Recognizing a loop-rich surface on a tRNA methyltransferase

A surface made largely of loops poses an awkward chemical problem. Exposed backbone groups, small nonpolar patches and charged side chains lie close together, and a partner that displaces water from them has to offer something suitable in return. Here the surface belongs to an alphaproteobacterial tRNA (cytidine(34)-2'-O)-methyltransferase, and the partner is a helical minibinder of 93 residues. All structures and changes in binding described here are computational predictions, not experimental observations.

Target sequence: MVGSLIMRIALFQPGIPQNVGACIRLTACFGLGLDVIEPCSFPLNDKSLKRAALDYGSLSHLTRHDSWETFLKAPERVDGRLLLFTTKGATPFHRFSFEPGDTLLFGNESRGAPEEVHAAAHGRIVIPIRPEARSMNLATTAAMALGEALRQTGGFPEAG

Starting binder sequence: MDVGELFKFYSKYQRAVDKQKEEAKKNGKEYDKKTNLEDAKKLYKEILNAQKDLEEEYEAEDKEKLSDNLKQEFENAAIYLKEAAEEVKEALQ

Predicted starting complex, target first:
């Protein structure tokens, strides 16, 4: 099975529904998959997600994973690289070489990602910001990361 | 049960109930509350425990040092637990 290497965004135990909603829209705009890894501090049901996505219609590209282990074994991503966005031991995103089929993984808004997630990552990437700045919003970070990754891989759709 | 695991359980419960309501409607039947009664009972107890635990955890925090994200996470969790409690309580009646 070759050639179904589609870039994905994965959110590790997100705590803020609005960030998930924004990522739903973001990934839908580019025809990408979205993985959300439970547990979350809000229910991953249609009501909560529709509220957060501001009535953006389809959730068909969203996959809910009961656990980190279930996500790691998911057939849709298992053949691609897992790239963790983090400040710990990371390569700046503009110097990192992305590939089609990469999964761009983002940690919880408050807690980041635990050791087991770091250990499983094939690469660690950072979006450099000024030292005195607060961290960026999760969905904003995901959008910047995706923009660079799609630029590199030729993944942007035709201009319409 | 921790809040995250509780929300997983609650979401699965809701999806099951919604699916069963749709199937009953397709067959010209009424949804049977007894189908999910044991899950509803367990959920209700766990939701009340989680509300108490969340309140205690929040009160133990130094509010001046909490990040905006964490404050929002606590506040959202409290709202969703309240909504879940009300919905599940009705299912037990």
């Amino acid at each position: 099975m070759v050639g179904s290497l589609i870039m994905r965004i994965a959110l590790f135990q997100p705590g803020i529904p609005q960030n998930v909603g924004a990522c739903i829209r973001l990934t839908a705009c580019f025809g990408l998959g979205l993985d959300v890894i439970e547990p979350c501090s809000f229910p991953l049901n249609d009501k909560s997600l529709k509220r957060a996505a501001l009535d953006y219609g389809s959730l068909s590209h969203l996959t809910r994973h009961d656990s980190w282990e279930t996500f790691l074994k998911a057939p849709e991503r298992v053949d691609g690289r897992l790239l963790l966005f983090t400040t710990k031991g990371a390569t700046p995103f503009h110097r990192f070489s992305f590939e089609p089929g990469d999964t761009l993984l983002f940690g919880n808004e408050s807690r980041g990602a635990p050791e087991e997630v770091h250990a499983a990552a094939h690469g660690r990437i950072v979006i450099p910001i000024r030292p005195e700045a607060r961290s960026m919003n999760l969905a904003t970070t995901a959008a910047m990361a995706l923009g660079e990754a799609l630029r590199q891989t030729g993944g942007f759709p035709e201009a319409g | 049960m921790d809040v995250g695991e509780l929300f997983k359980f609650y979401s699965k419960y809701q999806r099951a109930v919604d699916k069963q309501k749709e199937e009953a409607k397709k067959n010209g039947k009424e949804y049977d509350k007894k189908t999910n009664l044991e899950d509803a009972k367990k959920l209700y107890k766990e939701i009340l425990n989680a509300q108490k635990d969340l309140e205690e955890e929040y009160e133990a925090e130094d509010k001046e040092k909490l990040s905006d994200n964490l404050k929002q996470e606590f506040e959202n969790a409290a709202i969703y637990l309240k909504e879940a409690a009300e919905e599940v309580k009705e299912a037990l009646q």

The binder presents its first and third helices to the site. From the first, Phe7, Lys8 and Ser11 meet the target loop running from Glu38 to Asn45. From the third, Asn69 and Glu73 reach the target loops around Gly15 and Ser110, while Tyr80 and Glu83 lie toward the target's Ser48 and Arg51. Each variant is compared with the baseline, the best design up to that point, beginning with this one.

With R15N/N69L, predicted affinity decreases. In the first helix, Asn15 removes a positive charge from beside the target's Arg64, touches its Asn45 and hydrogen bonds to its Asp46 backbone. In the third, Leu69 cannot make the hydrogen bond that Asn69 donates to the target's Glu109 backbone, and contact with target Ile16 goes too. The binder's Leu70 also loses its backbone hydrogen bond to target Ser110. These losses plausibly outweigh the gains, although the replacements are not tested separately.

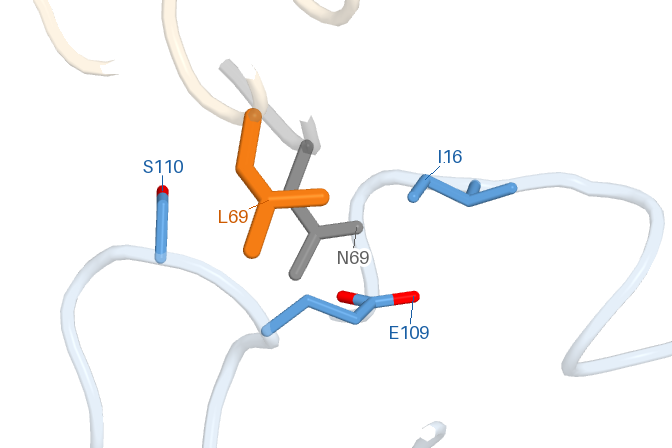
N69L beside target Ile16, Glu109 and Ser110, with the old side chain gray, the new one orange and target residues blue. These views use one predicted model apiece and draw its polar contacts as dashes; the text goes by what most predictions agree on, which may be fewer bonds.

D68L/L70F, in the third helix, leaves predicted affinity essentially unchanged. Leu68 gives up the salt bridge from Asp68 to the target's Arg134, and Phe70 only grazes target Ser110, where Leu70 makes both contact and a hydrogen bond. Unless the effects offset each other, these interactions appear to contribute little. The starting design remains the baseline.

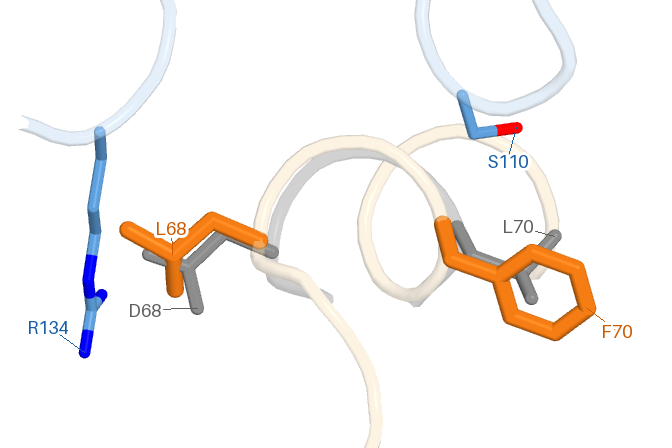
D68L/L70F with target Ser110 and Arg134.

E73A causes a large decrease in predicted affinity. The binder's Glu73 lies against the target's Gly15 and Ser41, hydrogen bonds to Ser41 and forms a salt bridge with Arg111, thereby linking separate loops. A methyl group has neither the reach nor the charge for this, and the variant cannot be placed reliably on the target.

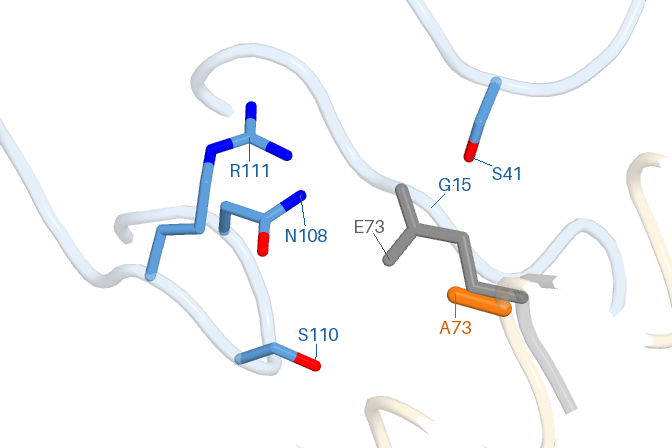
E73A near target Gly15, Ser41 and Arg111.

Predicted affinity also decreases sharply with F7I. The binder's Phe7 rests against the target's Ser41, Phe42 and Pro43, whereas the isoleucine variant has no well-defined binding position. Since both side chains are hydrophobic, shape is the likely difference: a broad ring can cover a stretch of loop that a shorter, β-branched group cannot.

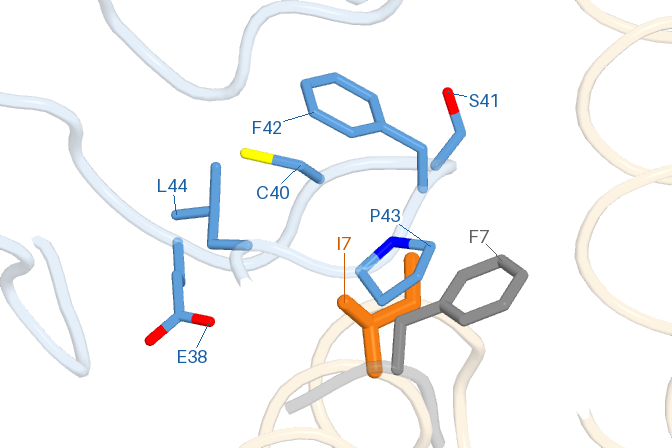
F7I laid onto the earlier design's pose, beside target Ser41, Phe42 and Pro43.

For R15A/A77K, predicted affinity increases. Ala15 makes no lasting contact, but it removes the binder arginine from the vicinity of the target's Arg64. In the third helix, Lys77 lies against target Ser41, which Ala77 scarcely reaches. Relief of repulsion and added contact could each contribute. This variant becomes the baseline.

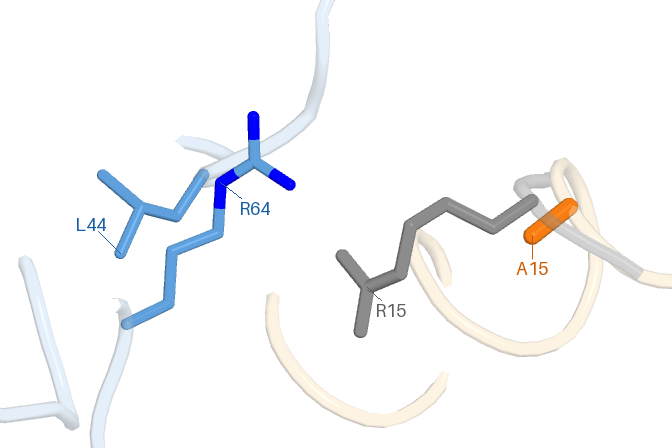
R15A with target Leu44 and Arg64.

E73W decreases predicted affinity by a wide margin, and no dependable complex emerges. Tryptophan offers ample surface, but it cannot reproduce the carboxylate's pairing with the target's Ser41 and Arg111. Taken with the alanine result, this suggests that the site needs the polar chemistry of glutamate and that bulk is no substitute.

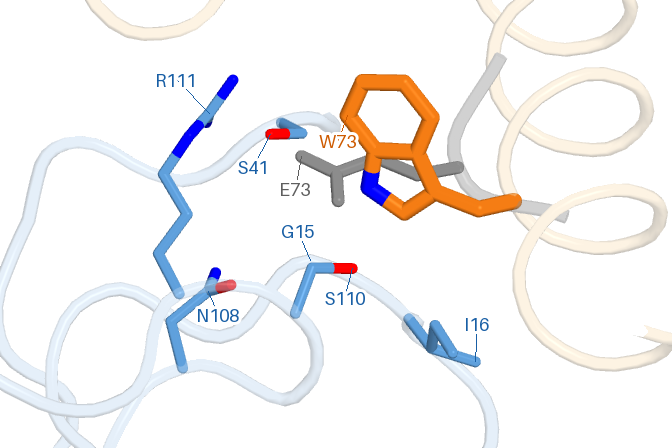
E73W among target Gly15, Ser41 and Arg111.

The variant Q14I/Y80R shows a decrease in predicted affinity. Ile14 cannot keep the hydrogen bond from Gln14 to the target's Asn45. Tyr80 spans target Pro17, Phe42 and Pro43, but Arg80 retains only Pro43 and brings a like charge near target Arg51. The binder's Lys8 also loses some contact with target Asp66. Either replacement could be responsible.

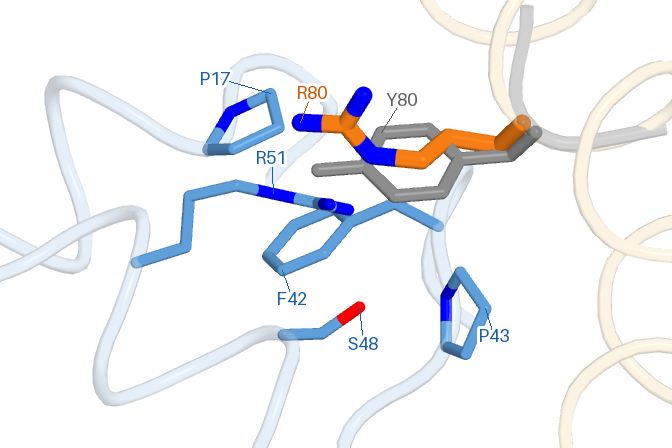
Y80R with target Pro17, Phe42, Pro43 and Arg51.

K8R/K12R/L70I brings a steep decrease in predicted affinity. Arg12 preserves the salt bridge to the target's Asp66, and Ile70 is as marginal a contact as the leucine has now become. The conspicuous difference is at binder position 8. Lysine runs along target Glu38, Pro39 and Asp66 and hydrogen bonds to the Asp66 backbone, while arginine keeps only the Glu38 contact. Conserving charge does not conserve geometry, which may explain the result.

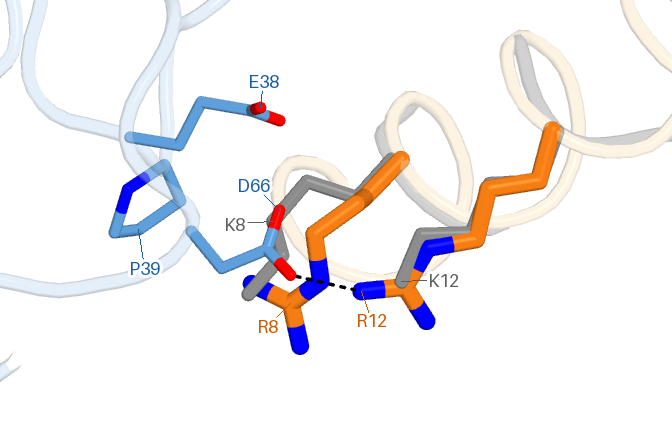
K8R/K12R with target Glu38, Pro39 and Asp66.

With K8R/E83P, predicted affinity again decreases greatly, and the binder's placement becomes uncertain. Besides exchanging Lys8, the variant removes the salt bridge from Glu83 to the target's Arg51 and puts proline, which lacks a backbone amide hydrogen, inside the third helix. A distorted helix may compound the change at position 8.

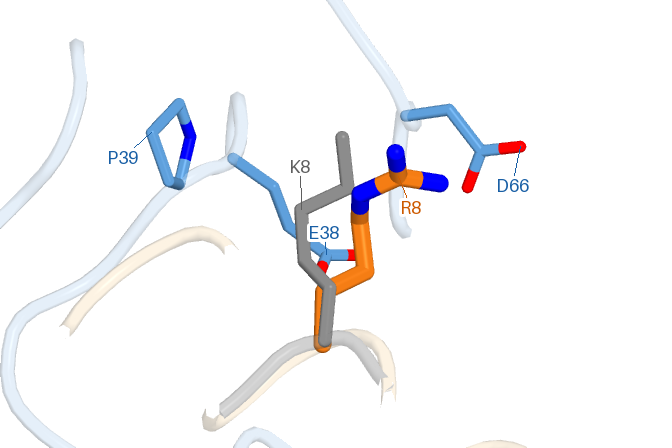
K8R beside target Glu38, Pro39 and Asp66.

A large decrease in predicted affinity follows F7H/S11R/E73Q. The binder's Phe7 becomes a smaller, more polar ring, and a long cation replaces Ser11, which hydrogen bonds to the target's Leu44 backbone. Gln73 has about the size of glutamate but no charge to pair with target Arg111. With no credible bound structure to inspect, the effect cannot be divided among them.

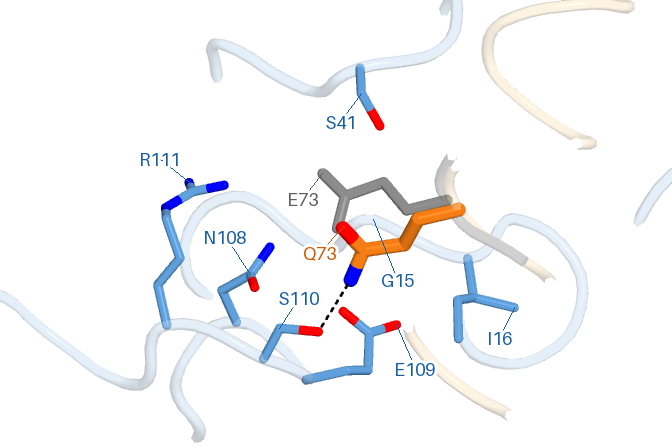
E73Q near target Gly15, Ser41 and Arg111.

Y80I, on its own, decreases predicted affinity markedly. Isoleucine still touches the target's Phe42 and Pro43 but falls short of Pro17, and the binder's Lys8 loses contact with target Asp66. Arginine misses Pro17 as well, so the tyrosine's value probably lies in spanning the whole nonpolar patch.

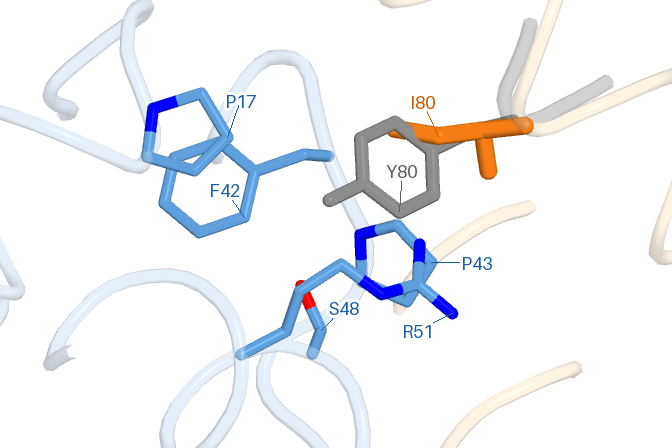
Y80I with target Pro17, Phe42 and Pro43.

Predicted affinity holds about level with E83I. The binder's salt bridge to target Arg51 gives way to nonpolar contact with the same residue. An exposed ion pair competes with water and often yields little net energy, which may make the exchange an even one. The baseline keeps Glu83.

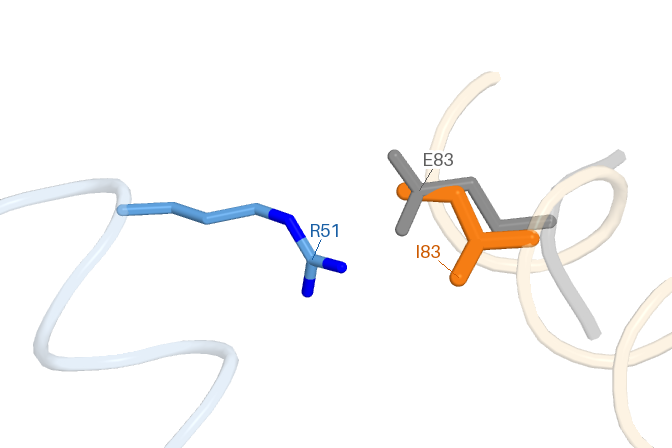
E83I beside target Arg51.

F7L/L70Q decreases predicted affinity. Leu7 retains the target's Phe42 and Pro43 but loses Ser41, while Gln70 stays at the fringe of target Ser110. Contact with target Pro39 passes from the binder's Lys8 to its Glu5. Leucine appears to be a partial substitute for the ring, though its effect is not isolated here.

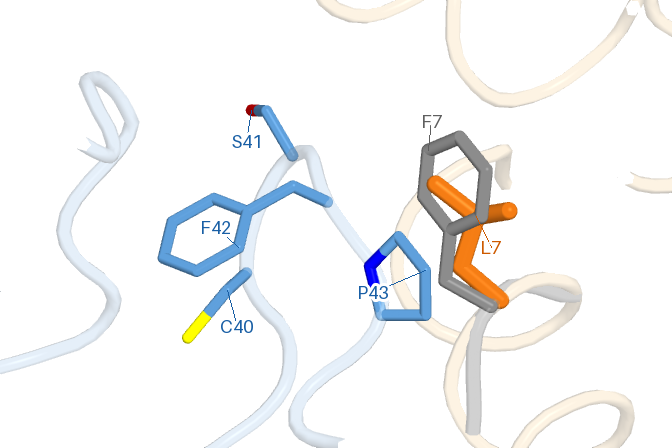
F7L against target Ser41, Phe42 and Pro43.

E5R produces a large decrease in predicted affinity. The binder's Glu5 only brushes target Pro39, and Arg5 makes no persistent contact, so direct interactions do not explain the result. The losses appear farther along the first helix: Lys8 leaves target Pro39, Ser11 loses its hydrogen bond to target Leu44, and Lys12 its salt bridge to target Asp66. Reversing the charge near these lysines may disturb how the helix sits.

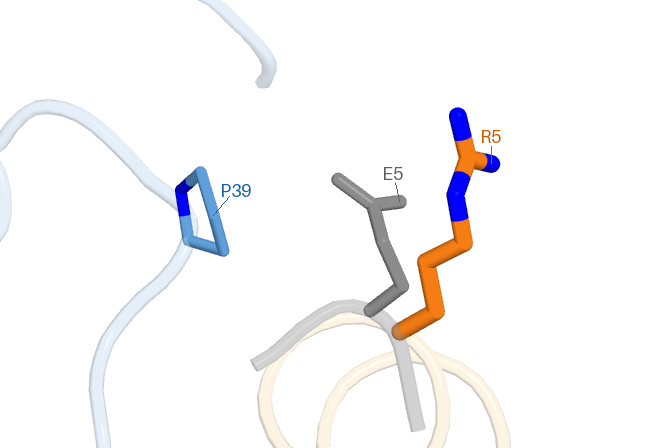
E5R near target Pro39.

Under S11D, predicted affinity decreases. Asp11 keeps the hydrogen bond to the target's Leu44 backbone, contacts Pro43 and Leu44, and adds a salt bridge to Arg64. The binder's Lys8 trades close contact with target Asp66 for a salt bridge. However, the new carboxylate sits near the target's Glu38, and repulsion, together with the cost of stripping water from a charge, probably exceeds these gains.

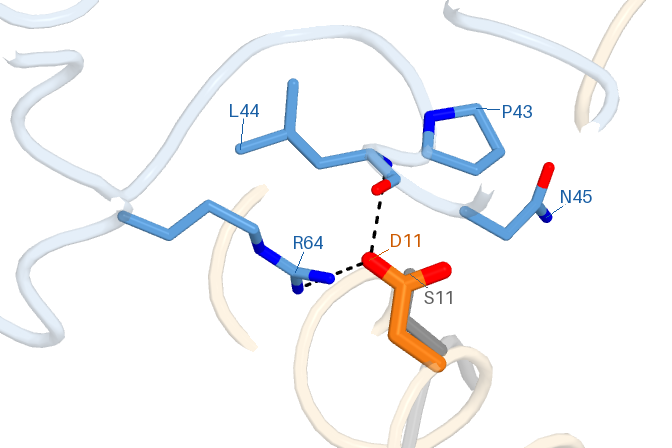
S11D with target Pro43, Leu44, Asn45 and Arg64.

Q14E/L70E/N76F increases predicted affinity. Glu14 maintains the hydrogen bond to the target's Asn45, and Glu70 makes little contact with target Ser110. In the third helix, Asn76 merely skims the target from Gly15 to Gln18, whereas Phe76 settles against Pro17 and Gln18. Nearby, the binder's Tyr80 gains contact with target Ser48, and its Glu83 and Glu87 form salt bridges with target Lys47. The new ring is an appealing explanation, but the gain belongs to the combination, which is carried forward as the baseline.

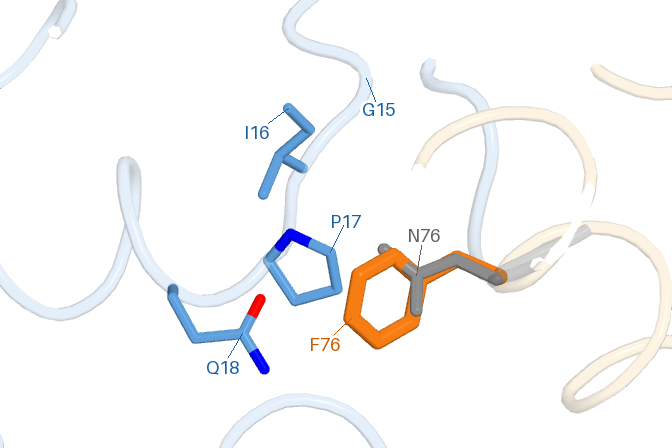
N76F with target Gly15, Ile16, Pro17 and Gln18.

With K8F, predicted affinity decreases substantially. Phe8 abandons the target's Glu38, Pro39 and Asp66 for Pro43, and the whole binder shifts. Its Tyr10 and Glu14 now meet target Arg51, and its Asp18 pairs with target Lys47. Meanwhile, the binder's Phe7 loses target Ser41, Tyr10 loses target Pro43, and Lys12 loses target Asp66. The lysine thus seems to hold the first helix in register.

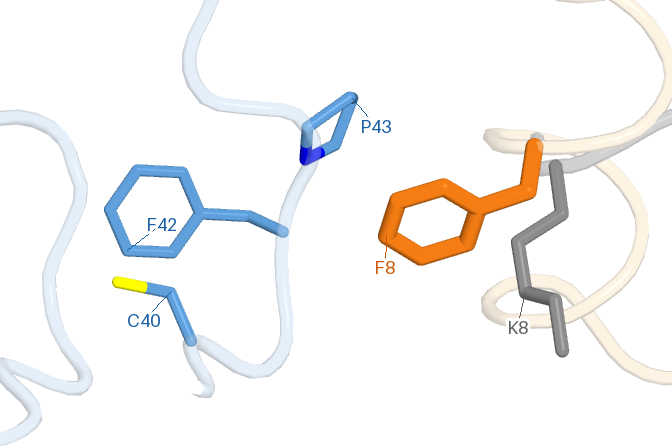
K8F with the old binder laid onto the new pose, near target Cys40, Phe42 and Pro43.

For S11V, predicted affinity increases. In the current baseline the binder's Ser11 makes only glancing contact with the target's Pro43, Leu44 and Asn45, while valine fits against Pro43 and Asn45. A small nonpolar group apparently fills this space without the electrostatic cost of aspartate. The replacement is kept.

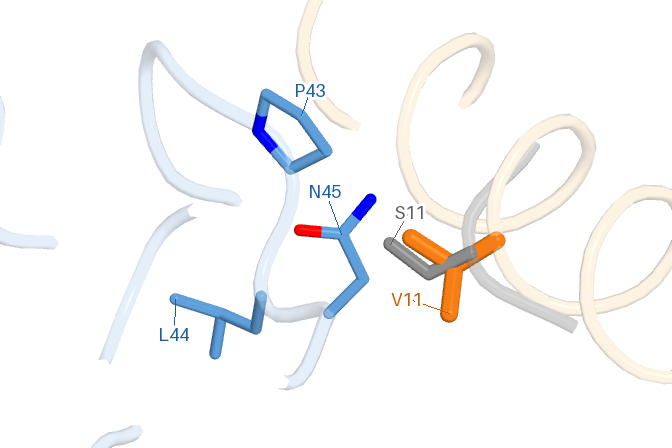
S11V beside target Pro43, Leu44 and Asn45.

This last variant is the best design overall, carrying S11V/Q14E/R15A/L70E/N76F/A77K. Its predicted affinity is far higher than that of the starting binder, and its interface is modelled with confidence.

Final binder sequence: MDVGELFKFYVKYEAAVDKQKEEAKKNGKEYDKKTNLEDAKKLYKEILNAQKDLEEEYEAEDKEKLSDNEKQEFEFKAIYLKEAAEEVKEALQ

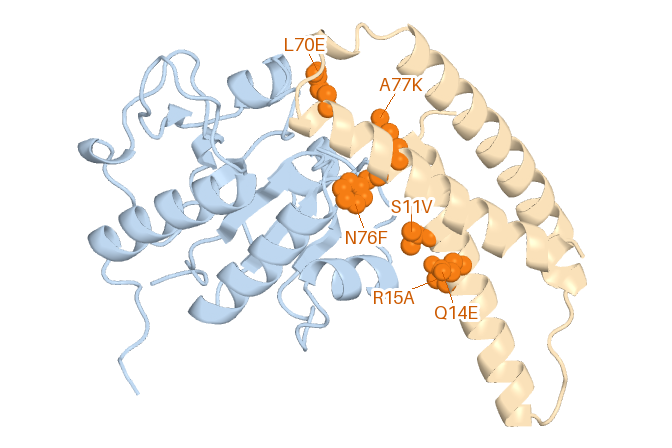
The final complex, with the target pale blue, the binder pale orange and side chains that differ from the start as orange spheres.

For this target, the predictions favor aromatic rings at binder positions 7 and 80, covering the target's Phe42 and Pro43, together with precisely placed polar groups: Lys8 at the target's Asp66 backbone, and Glu73 between its Ser41 and Arg111. A small nonpolar residue suits position 11. Combined replacements give more tentative support to Phe76 against target Pro17, Lys77 against target Ser41, an uncharged position 15, and hydrogen-bonding side chains at 14 and 69. Positions 68, 70 and 83 appear more tolerant.

The predictions disfavor aliphatic substitutes for the rings at 7 and 80, replacement of Lys8 or Glu73, arginine at position 5, an acid at position 11 near the target's Glu38 and, probably, proline within the third helix. A side chain that matches the local shape and charge is expected to do more here than one that simply adds contacts.